# Mutating a nanobody against a Clostridium DUF1659 protein

Target, a DUF1659 domain-containing protein from Clostridium (possibly one domain of it): MAISSIKTSSSVLLTYKDGVNSKGEAIYKNQRFSKIKVVAKDEDVYSIAGAMANLLMNDVTEITREDKSKLIEA

Starting binder, a 121-residue nanobody: QVQLVESGGGLVQAGGSLRLSCAASGYLDSYLVVGWFRQAPGKEREGVAAMYLSSGTTLYADSVKGRFTISRDKGKNTVYLQMDSLKPEDTATYYCAAAKDPESRRDLAQWGQGTQVTVSS

This is the structural model for those sequences.
Amino acid sequence: MAISSIKTSSSVLLTYKDGVNSKGEAIYKNQRFSKIKVVAKDEDVYSIAGAMANLLMNDVTEITREDKSKLIEA
Amino acid sequence: QVQLVESGGGLVQAGGSLRLSCAASGYLDSYLVVGWFRQAPGKEREGVAAMYLSSGTTLYADSVKGRFTISRDKGKNTVYLQMDSLKPEDTATYYCAAAKDPESRRDLAQWGQGTQVTVSS
Repeated sequence: MAISSIKTSSSVLLTYKDGVNSKGEAIYKNQRFSKIKVVAKDEDVYSIAGAMANLLMNDVTEITREDKSKLIEA
Repeated sequence: QVQLVESGGGLVQAGGSLRLSCAASGYLDSYLVVGWFRQAPGKEREGVAAMYLSSGTTLYADSVKGRFTISRDKGKNTVYLQMDSLKPEDTATYYCAAAKDPESRRDLAQWGQGTQVTVSS
């Protein structure tokens, strides 16, 4: 039995530091951007997400690509 | 340096549509990214939509996905934000901006002065 996957959607998550809590621990928040073409290269997604971070002047600590795939039986 | 001027804002009822324009003066293709941002009173500026100029790859904030579309008319040197199915939560001043170098954060592009969008119920 062969199972394959078909990528159906892609998005990017910017994780940024948004202050500290009362215990001195960093608070992290996310801004999610959707409707990325599933064929978009990781390099392009990283570059545009980084430019968005620069324009927002946020302290972005992580850029995550999220892909959703449908599993099908070949 | 590119200068950016936003237009097209106004008062619109919920469910309605507006198209914002960002007219660029200068060579926009020397930039990597152009984007739309918004700021409501008392809130931080947030990203709405962006386009990677070399490939046309686009990004949209979750709050506007399916309702807003960023596009570009290269001949008019203008970037658009088509806003459909508008909600009162979309009320904000909308800005366009462009960035050259996402890795260094040294060359921030000019921001326009903004155009007001007000969505009434």

The site examined comprised the target's helical residues between Asp44 and Leu56, the strand residues Val12 and Gln31 to Ser34, and nearby loops. Numbering is sequential along each chain and follows no antibody scheme.

All structures and binding effects here were predicted by computer, and none was measured. Each mutant was built on, and compared with, the best design so far, called the baseline. The first baseline was the starting nanobody, which could not be confidently placed on the target.

## 1. T58W

With T58W, predicted binding held steady versus the baseline. The mutation replaced a small polar side chain in CDR2 with a large aromatic one. Neither version had a reliable pose, so there were no contacts to interpret, and Thr58 was retained.

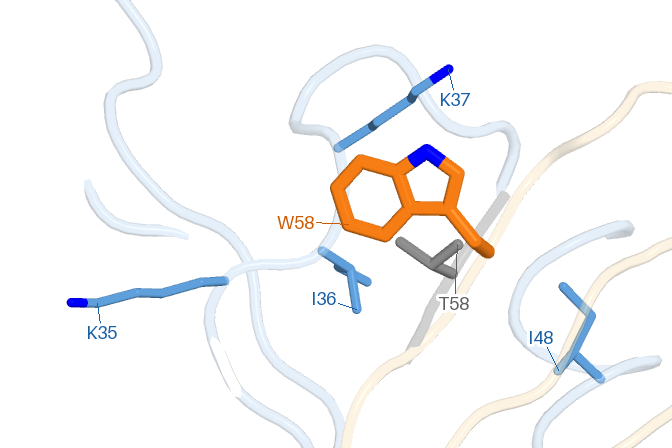
T58W near target Lys35, Ile36, Lys37 and Ile48, with the old side chain in gray, the new one in orange and target residues in blue. Here and below, any dashes link polar atoms that lie close in one sampled model; the text follows the consensus of the predictions, so the two can differ.

## 2. E103H

E103H was probably a neutral change for computed binding. It removed a negative charge from CDR3, and the new histidine only grazed target Asn54. Such a marginal contact apparently offered little, and the mutation was set aside.

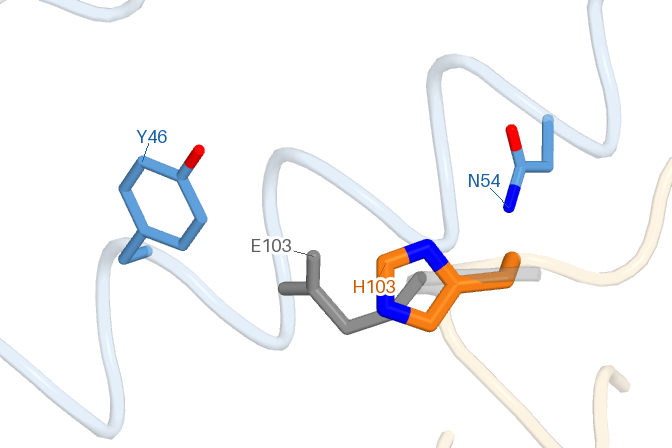
E103H beside target Tyr46 and Asn54.

## 3. L59E

Carrying L59E, the nanobody was predicted to bind less well than the baseline. A hydrophobic CDR2 side chain had become a carboxylate, which is costly to bury without a polar partner. That cost may have applied here, but neither design had a dependable pose to show it. Leu59 stayed.

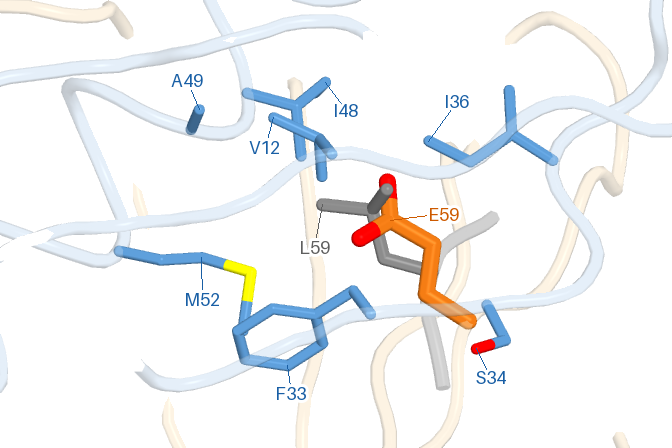
L59E with target Val12, Phe33, Ile36, Ile48 and Met52.

## 4. Y52N

Relative to the baseline, Y52N made the predicted interaction stronger. With tyrosine at this CDR2 position the pose had been uncertain, whereas Asn52 hydrogen-bonded to target Ser47 and packed against target Ile48. A short amide plausibly let the loop approach the helix more closely than a bulky ring could, while supplying a polar partner. This mutant became the baseline.

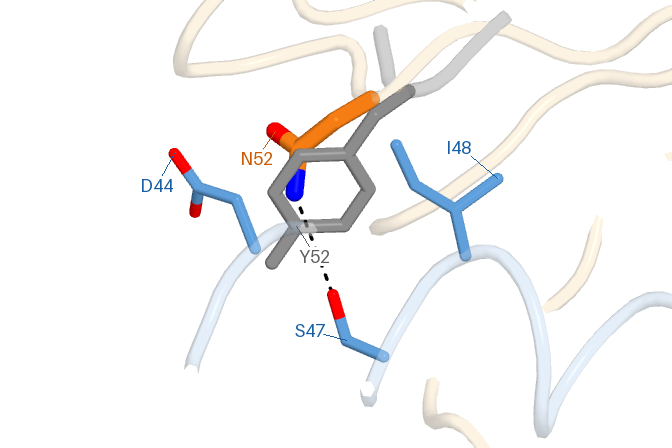
Y52N next to target Asp44, Ser47 and Ile48.

## 5. A97I + R106G

With A97I + R106G, modelled binding deteriorated. In the baseline's CDR3, Ala97 had brushed target Leu55 and Arg106 had rested against target Met57. The mutant no longer had a well-defined pose. The branched isoleucine may have crowded the interface, or glycine may have removed useful packing and loosened the loop. The effects could not be separated, and both mutations were discarded.

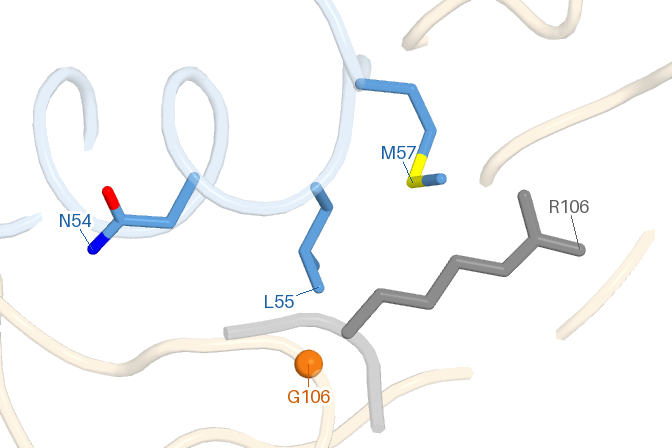
R106G near target Asn54, Leu55 and Met57.

## 6. S104D

S104D probably left predicted binding unchanged. Ser104 in CDR3 had lightly touched target Asn54 and Leu55, while the aspartate made no lasting contact. Elsewhere, binder Ala97 gained packing against target Leu55, and binder Arg105 against target Asn54. The loop seemed to rearrange without net benefit, so the baseline stood.

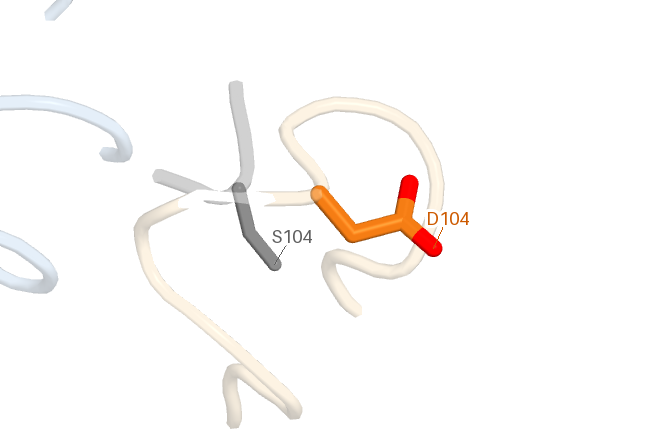
S104D, with the old binder overlaid on the new pose and no target residue close enough to draw.

## 7. S55E + L59F

Carrying S55E + L59F, the nanobody was expected to bind far more weakly than the baseline. Both CDR2 residues had been engaged: Ser55 hydrogen-bonded to target Asp44, and Leu59 lay among target Phe33, Ile36, Ile48, Ala49 and Met52. The mutant could not be placed with confidence.

Glutamate would set a negative charge beside target Asp44 in place of a hydrogen-bond donor, and a rigid phenyl ring might not fit where leucine had. Either could account for the result, and neither mutation was kept.

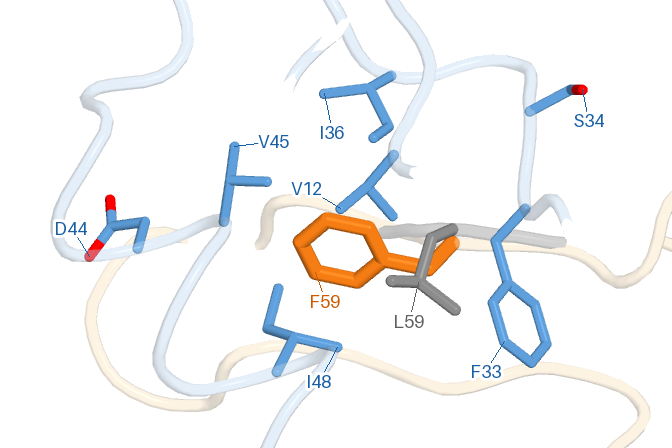
L59F, with the mutant overlaid on the earlier design's pose, among target Val12, Phe33, Ile36, Asp44 and Ile48.

## 8. L59M

Relative to the baseline, L59M made the computed interaction much stronger. Methionine kept leucine's packing against target Phe33, Ile36, Ile48 and Met52, though not Ala49. Binder Asn52 also gained a hydrogen bond to target Asp44, and binder Ala97 packed against target Leu55.

The side chain had not reached any new partner, so the gain more likely came from fit. Unbranched, flexible methionine can adapt to a hydrophobic pocket, and it may have let neighboring residues settle. This reading was consistent with the poorer predictions for charged glutamate and for the mutant containing rigid phenylalanine. L59M was carried forward.

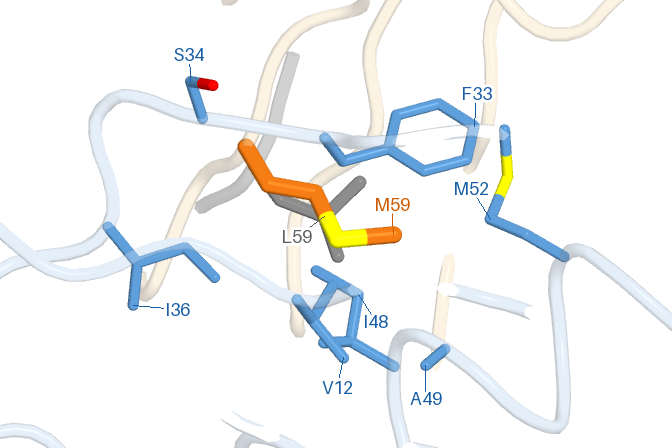
L59M among target Val12, Phe33, Ile36, Ile48, Ala49 and Met52.

## 9. T57Y + R105M

With T57Y + R105M, predicted binding deteriorated sharply. Thr57 in CDR2 had hydrogen-bonded to target Asp44. Tyrosine lost that bond, although it packed against target Lys37, Ala40, Asp44 and Ile48. In CDR3, Met105 kept arginine's contact with target Met57 and added one with target Asn54.

Other binder residues shifted too. Asn52 exchanged its hydrogen bond to target Asp44 for one to Ser47, Met59 left target Met52, and Tyr60 lost its backbone hydrogen bond with target Ser34. Asp62 gained contacts with target Phe33 and Ser34. The added packing apparently could not repay the disrupted hydrogen bonds, though neither mutation could be singled out. Both were dropped.

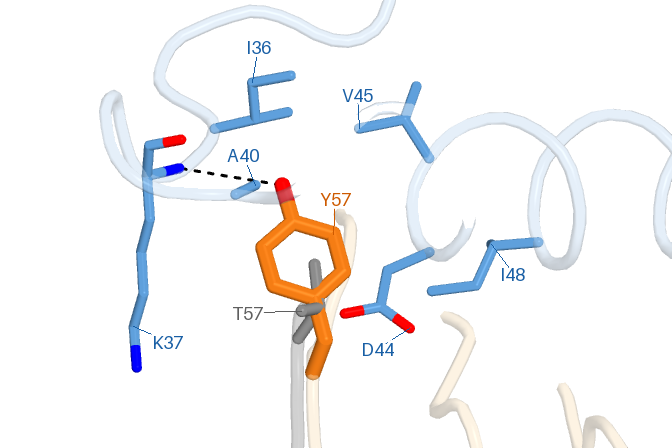
T57Y near target Lys37, Ala40, Asp44 and Ile48.

## 10. A109G

A109G probably gave a better binder, according to the prediction. Ala109 in CDR3 had made no stable contact, and glycine only skimmed target Leu55. The larger changes lay elsewhere: binder Asn52 packed against target Asp44, and binder Met59 gained target Val12 and Val45 while losing Met52. Binder Arg105 moved off target Met57.

Glycine permits backbone conformations that alanine disfavors, so it may have acted indirectly by letting the nanobody reseat. The mutation joined the baseline.

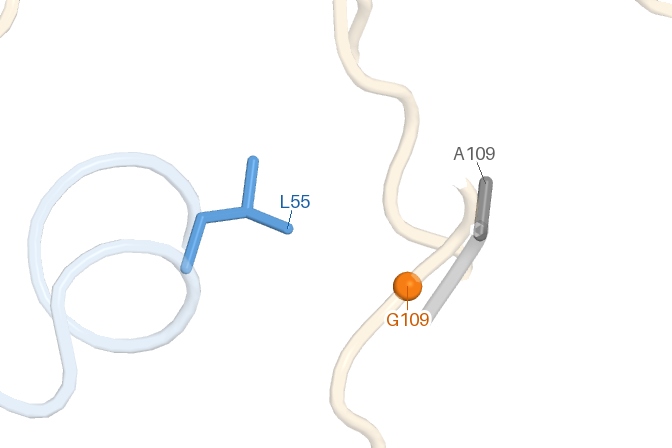
A109G beside target Leu55.

## 11. L32P + D101P

Carrying L32P + D101P, the nanobody was predicted to bind like the baseline. In CDR1, Leu32 had just reached target Ser47, and proline made no steady contact. In CDR3, Pro101 packed against target Ser47 where aspartate had had no regular partner, but neighboring binder Pro102 lost its backbone hydrogen bond to target Asn54. Gain and loss may have cancelled, and the pair was not adopted.

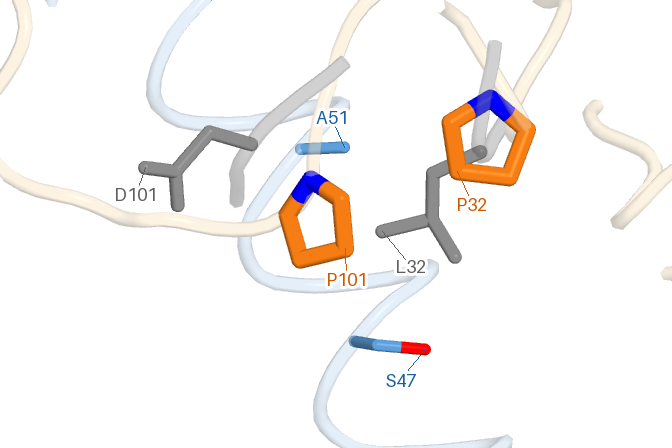
D101P and L32P near target Ser47 and Ala51.

## 12. V33I + L108N

Relative to the baseline, V33I + L108N made the modelled interaction neither stronger nor weaker. Val33 in CDR1 had packed against target Ile48 and Ala51, and the larger isoleucine also reached target Met52. Binder Leu32 gained packing against target Ser47. In CDR3, asparagine gave up Leu108's faint contact with target Leu55, perhaps offsetting these gains. The baseline was unchanged.

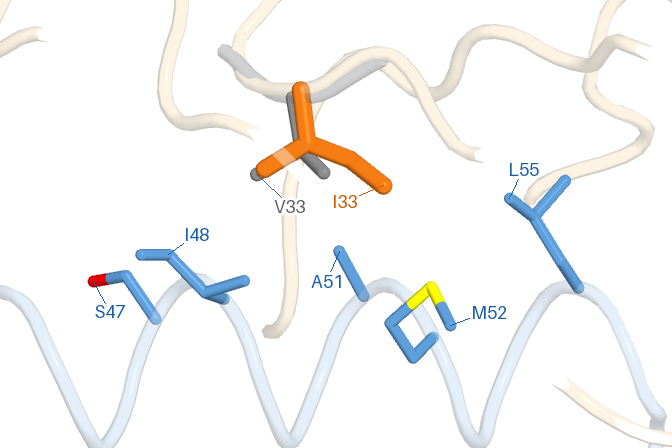
V33I with target Ser47, Ile48, Ala51, Met52 and Leu55.

## 13. L32P + V33I

With L32P + V33I, computed binding improved over the baseline. Pro32 lacked leucine's slight contact with target Ser47, Ile33 packed against target Ile48 and Ala51 as valine had, and binder Pro102 lost its packing against target Gly50.

These contacts did not explain the gain. Proline may have stiffened CDR1 while isoleucine filled the space against the helix more fully. Each mutation had appeared in a neutral pair, but neither had been tested alone, so the credit belonged to the combination. Both entered the baseline.

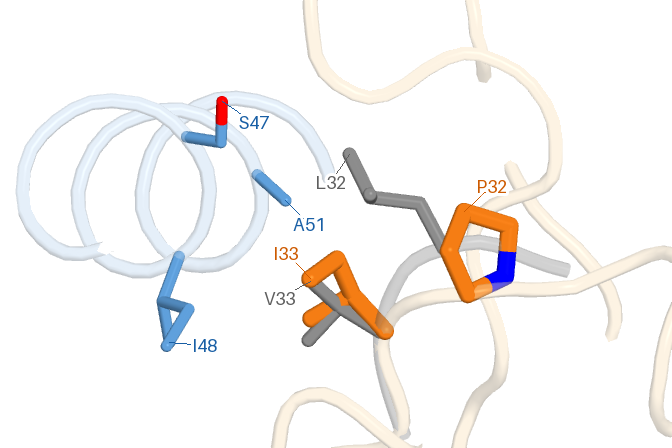
V33I and L32P beside target Ser47, Ile48 and Ala51.

## 14. R105Y

R105Y was probably neutral for predicted binding. In this baseline, Arg105 of CDR3 formed a salt bridge with target Asp59 and a hydrogen bond to the backbone of target Val60. Tyrosine kept neither and found no lasting replacement. Exposed polar contacts compete with water, which may explain why their loss mattered so little. Arginine was retained.

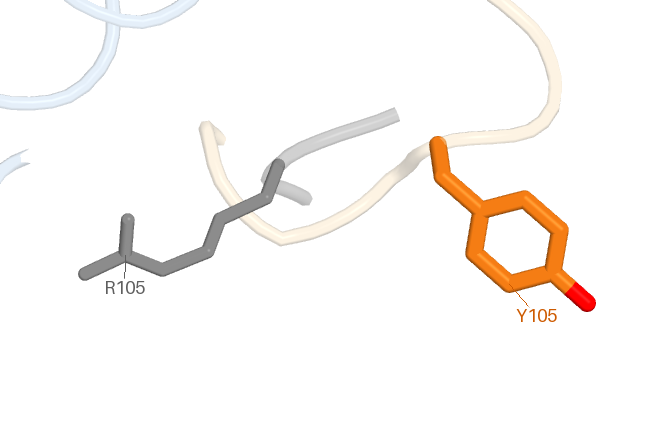
R105Y, with the old binder overlaid on the new pose and no target residue near enough to draw.

## 15. T58N

Carrying T58N, the nanobody was expected to bind much as the baseline did. Threonine and asparagine both made only glancing contact with target Lys35 and Ile36, while binder Pro102 regained packing against target Gly50. Together with the neutral T58W, this suggested that the side chain at this CDR2 position contributed little. The mutation was not kept.

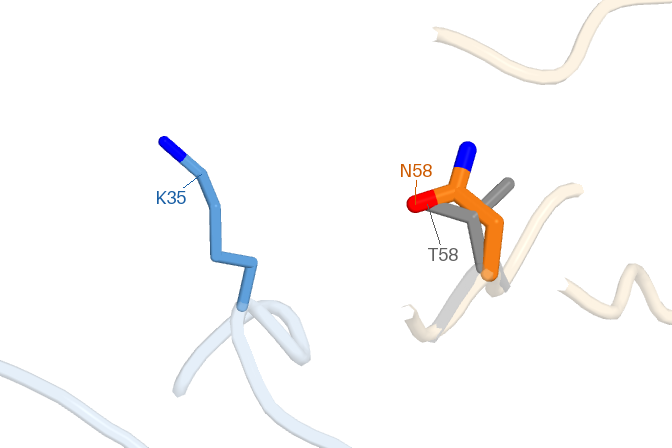
T58N next to target Lys35.

## 16. P102Y + L108D

Relative to the baseline, P102Y + L108D left the predicted interaction about the same. Pro102 in CDR3 had packed against target Ser47 and Ala51, whereas tyrosine spread across target Tyr46, Ser47, Gly50 and Asn54. Aspartate, meanwhile, lost Leu108's packing against target Met57. The broader aromatic contact may have balanced that loss, or both changes may have mattered little. Neither was adopted.

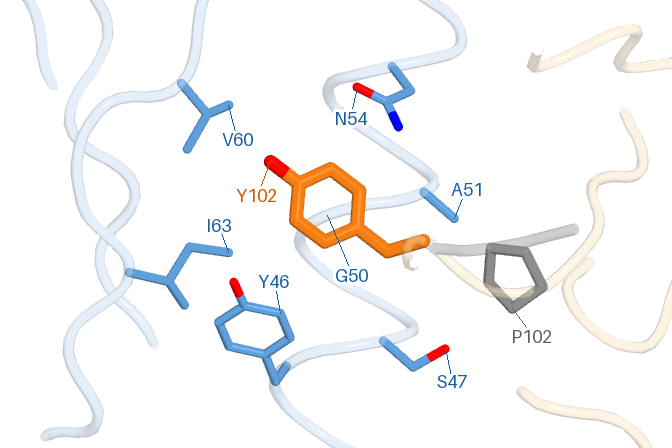
P102Y against target Tyr46, Ser47, Gly50, Ala51 and Asn54.

## The final design

The best design was mutant 13, which carried L32P + V33I + Y52N + L59M + A109G. It was predicted to bind far better than the starting nanobody, and its interface was modelled with confidence.

Final sequence: QVQLVESGGGLVQAGGSLRLSCAASGYLDSYPIVGWFRQAPGKEREGVAAMNLSSGTTMYADSVKGRFTISRDKGKNTVYLQMDSLKPEDTATYYCAAAKDPESRRDLGQWGQGTQVTVSS

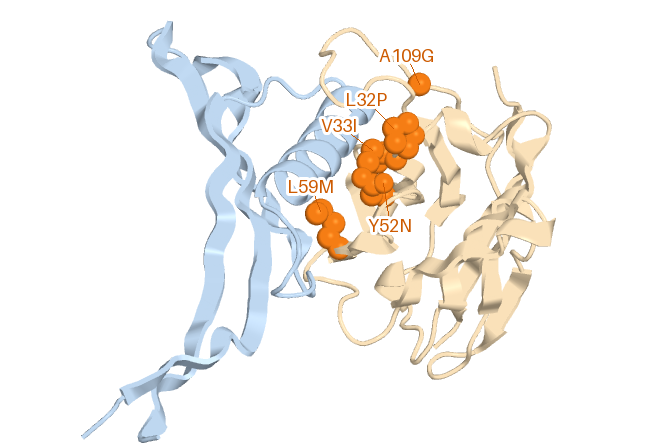
The whole final complex, with the target in pale blue, the binder in pale orange and side chains that differ from the start as orange spheres.

## What this target wanted from a binder

The predictions favored a flexible hydrophobic side chain at binder position 59, where methionine lay among target Val12, Phe33, Ile36, Val45 and Ile48. They also favored small polar residues around target Asp44, which accepted hydrogen bonds from binder Asn52, Ser55 and Thr57. Pro32 with Ile33 suited the helix near target Ile48 and Ala51, and Gly109 seemed to help indirectly.

The modelled interface also relied on nonpolar cover for the end of the helix. Binder Phe37 packed against target Met52, Leu55 and Leu56, with binder Ala97, Ala99 and Trp111 also meeting target Leu55. At the strand, binder Tyr60 shared a backbone hydrogen bond with target Ser34, and binder Asp62 formed a salt bridge with target Arg32. Most of these positions were never varied, so their preferences remained untested. Single mutations at binder positions 58, 103, 104 and 105 made little predicted difference.

The predictions argued against glutamate at binder position 59 and a return to tyrosine at 52. Less certainly, because the mutations came in pairs, they disfavored acidic or bulky residues facing target Asp44, phenylalanine at binder position 59, and A97I combined with R106G. Overall, they favored close fit and intact hydrogen bonds around target Asp44 over simply larger side chains.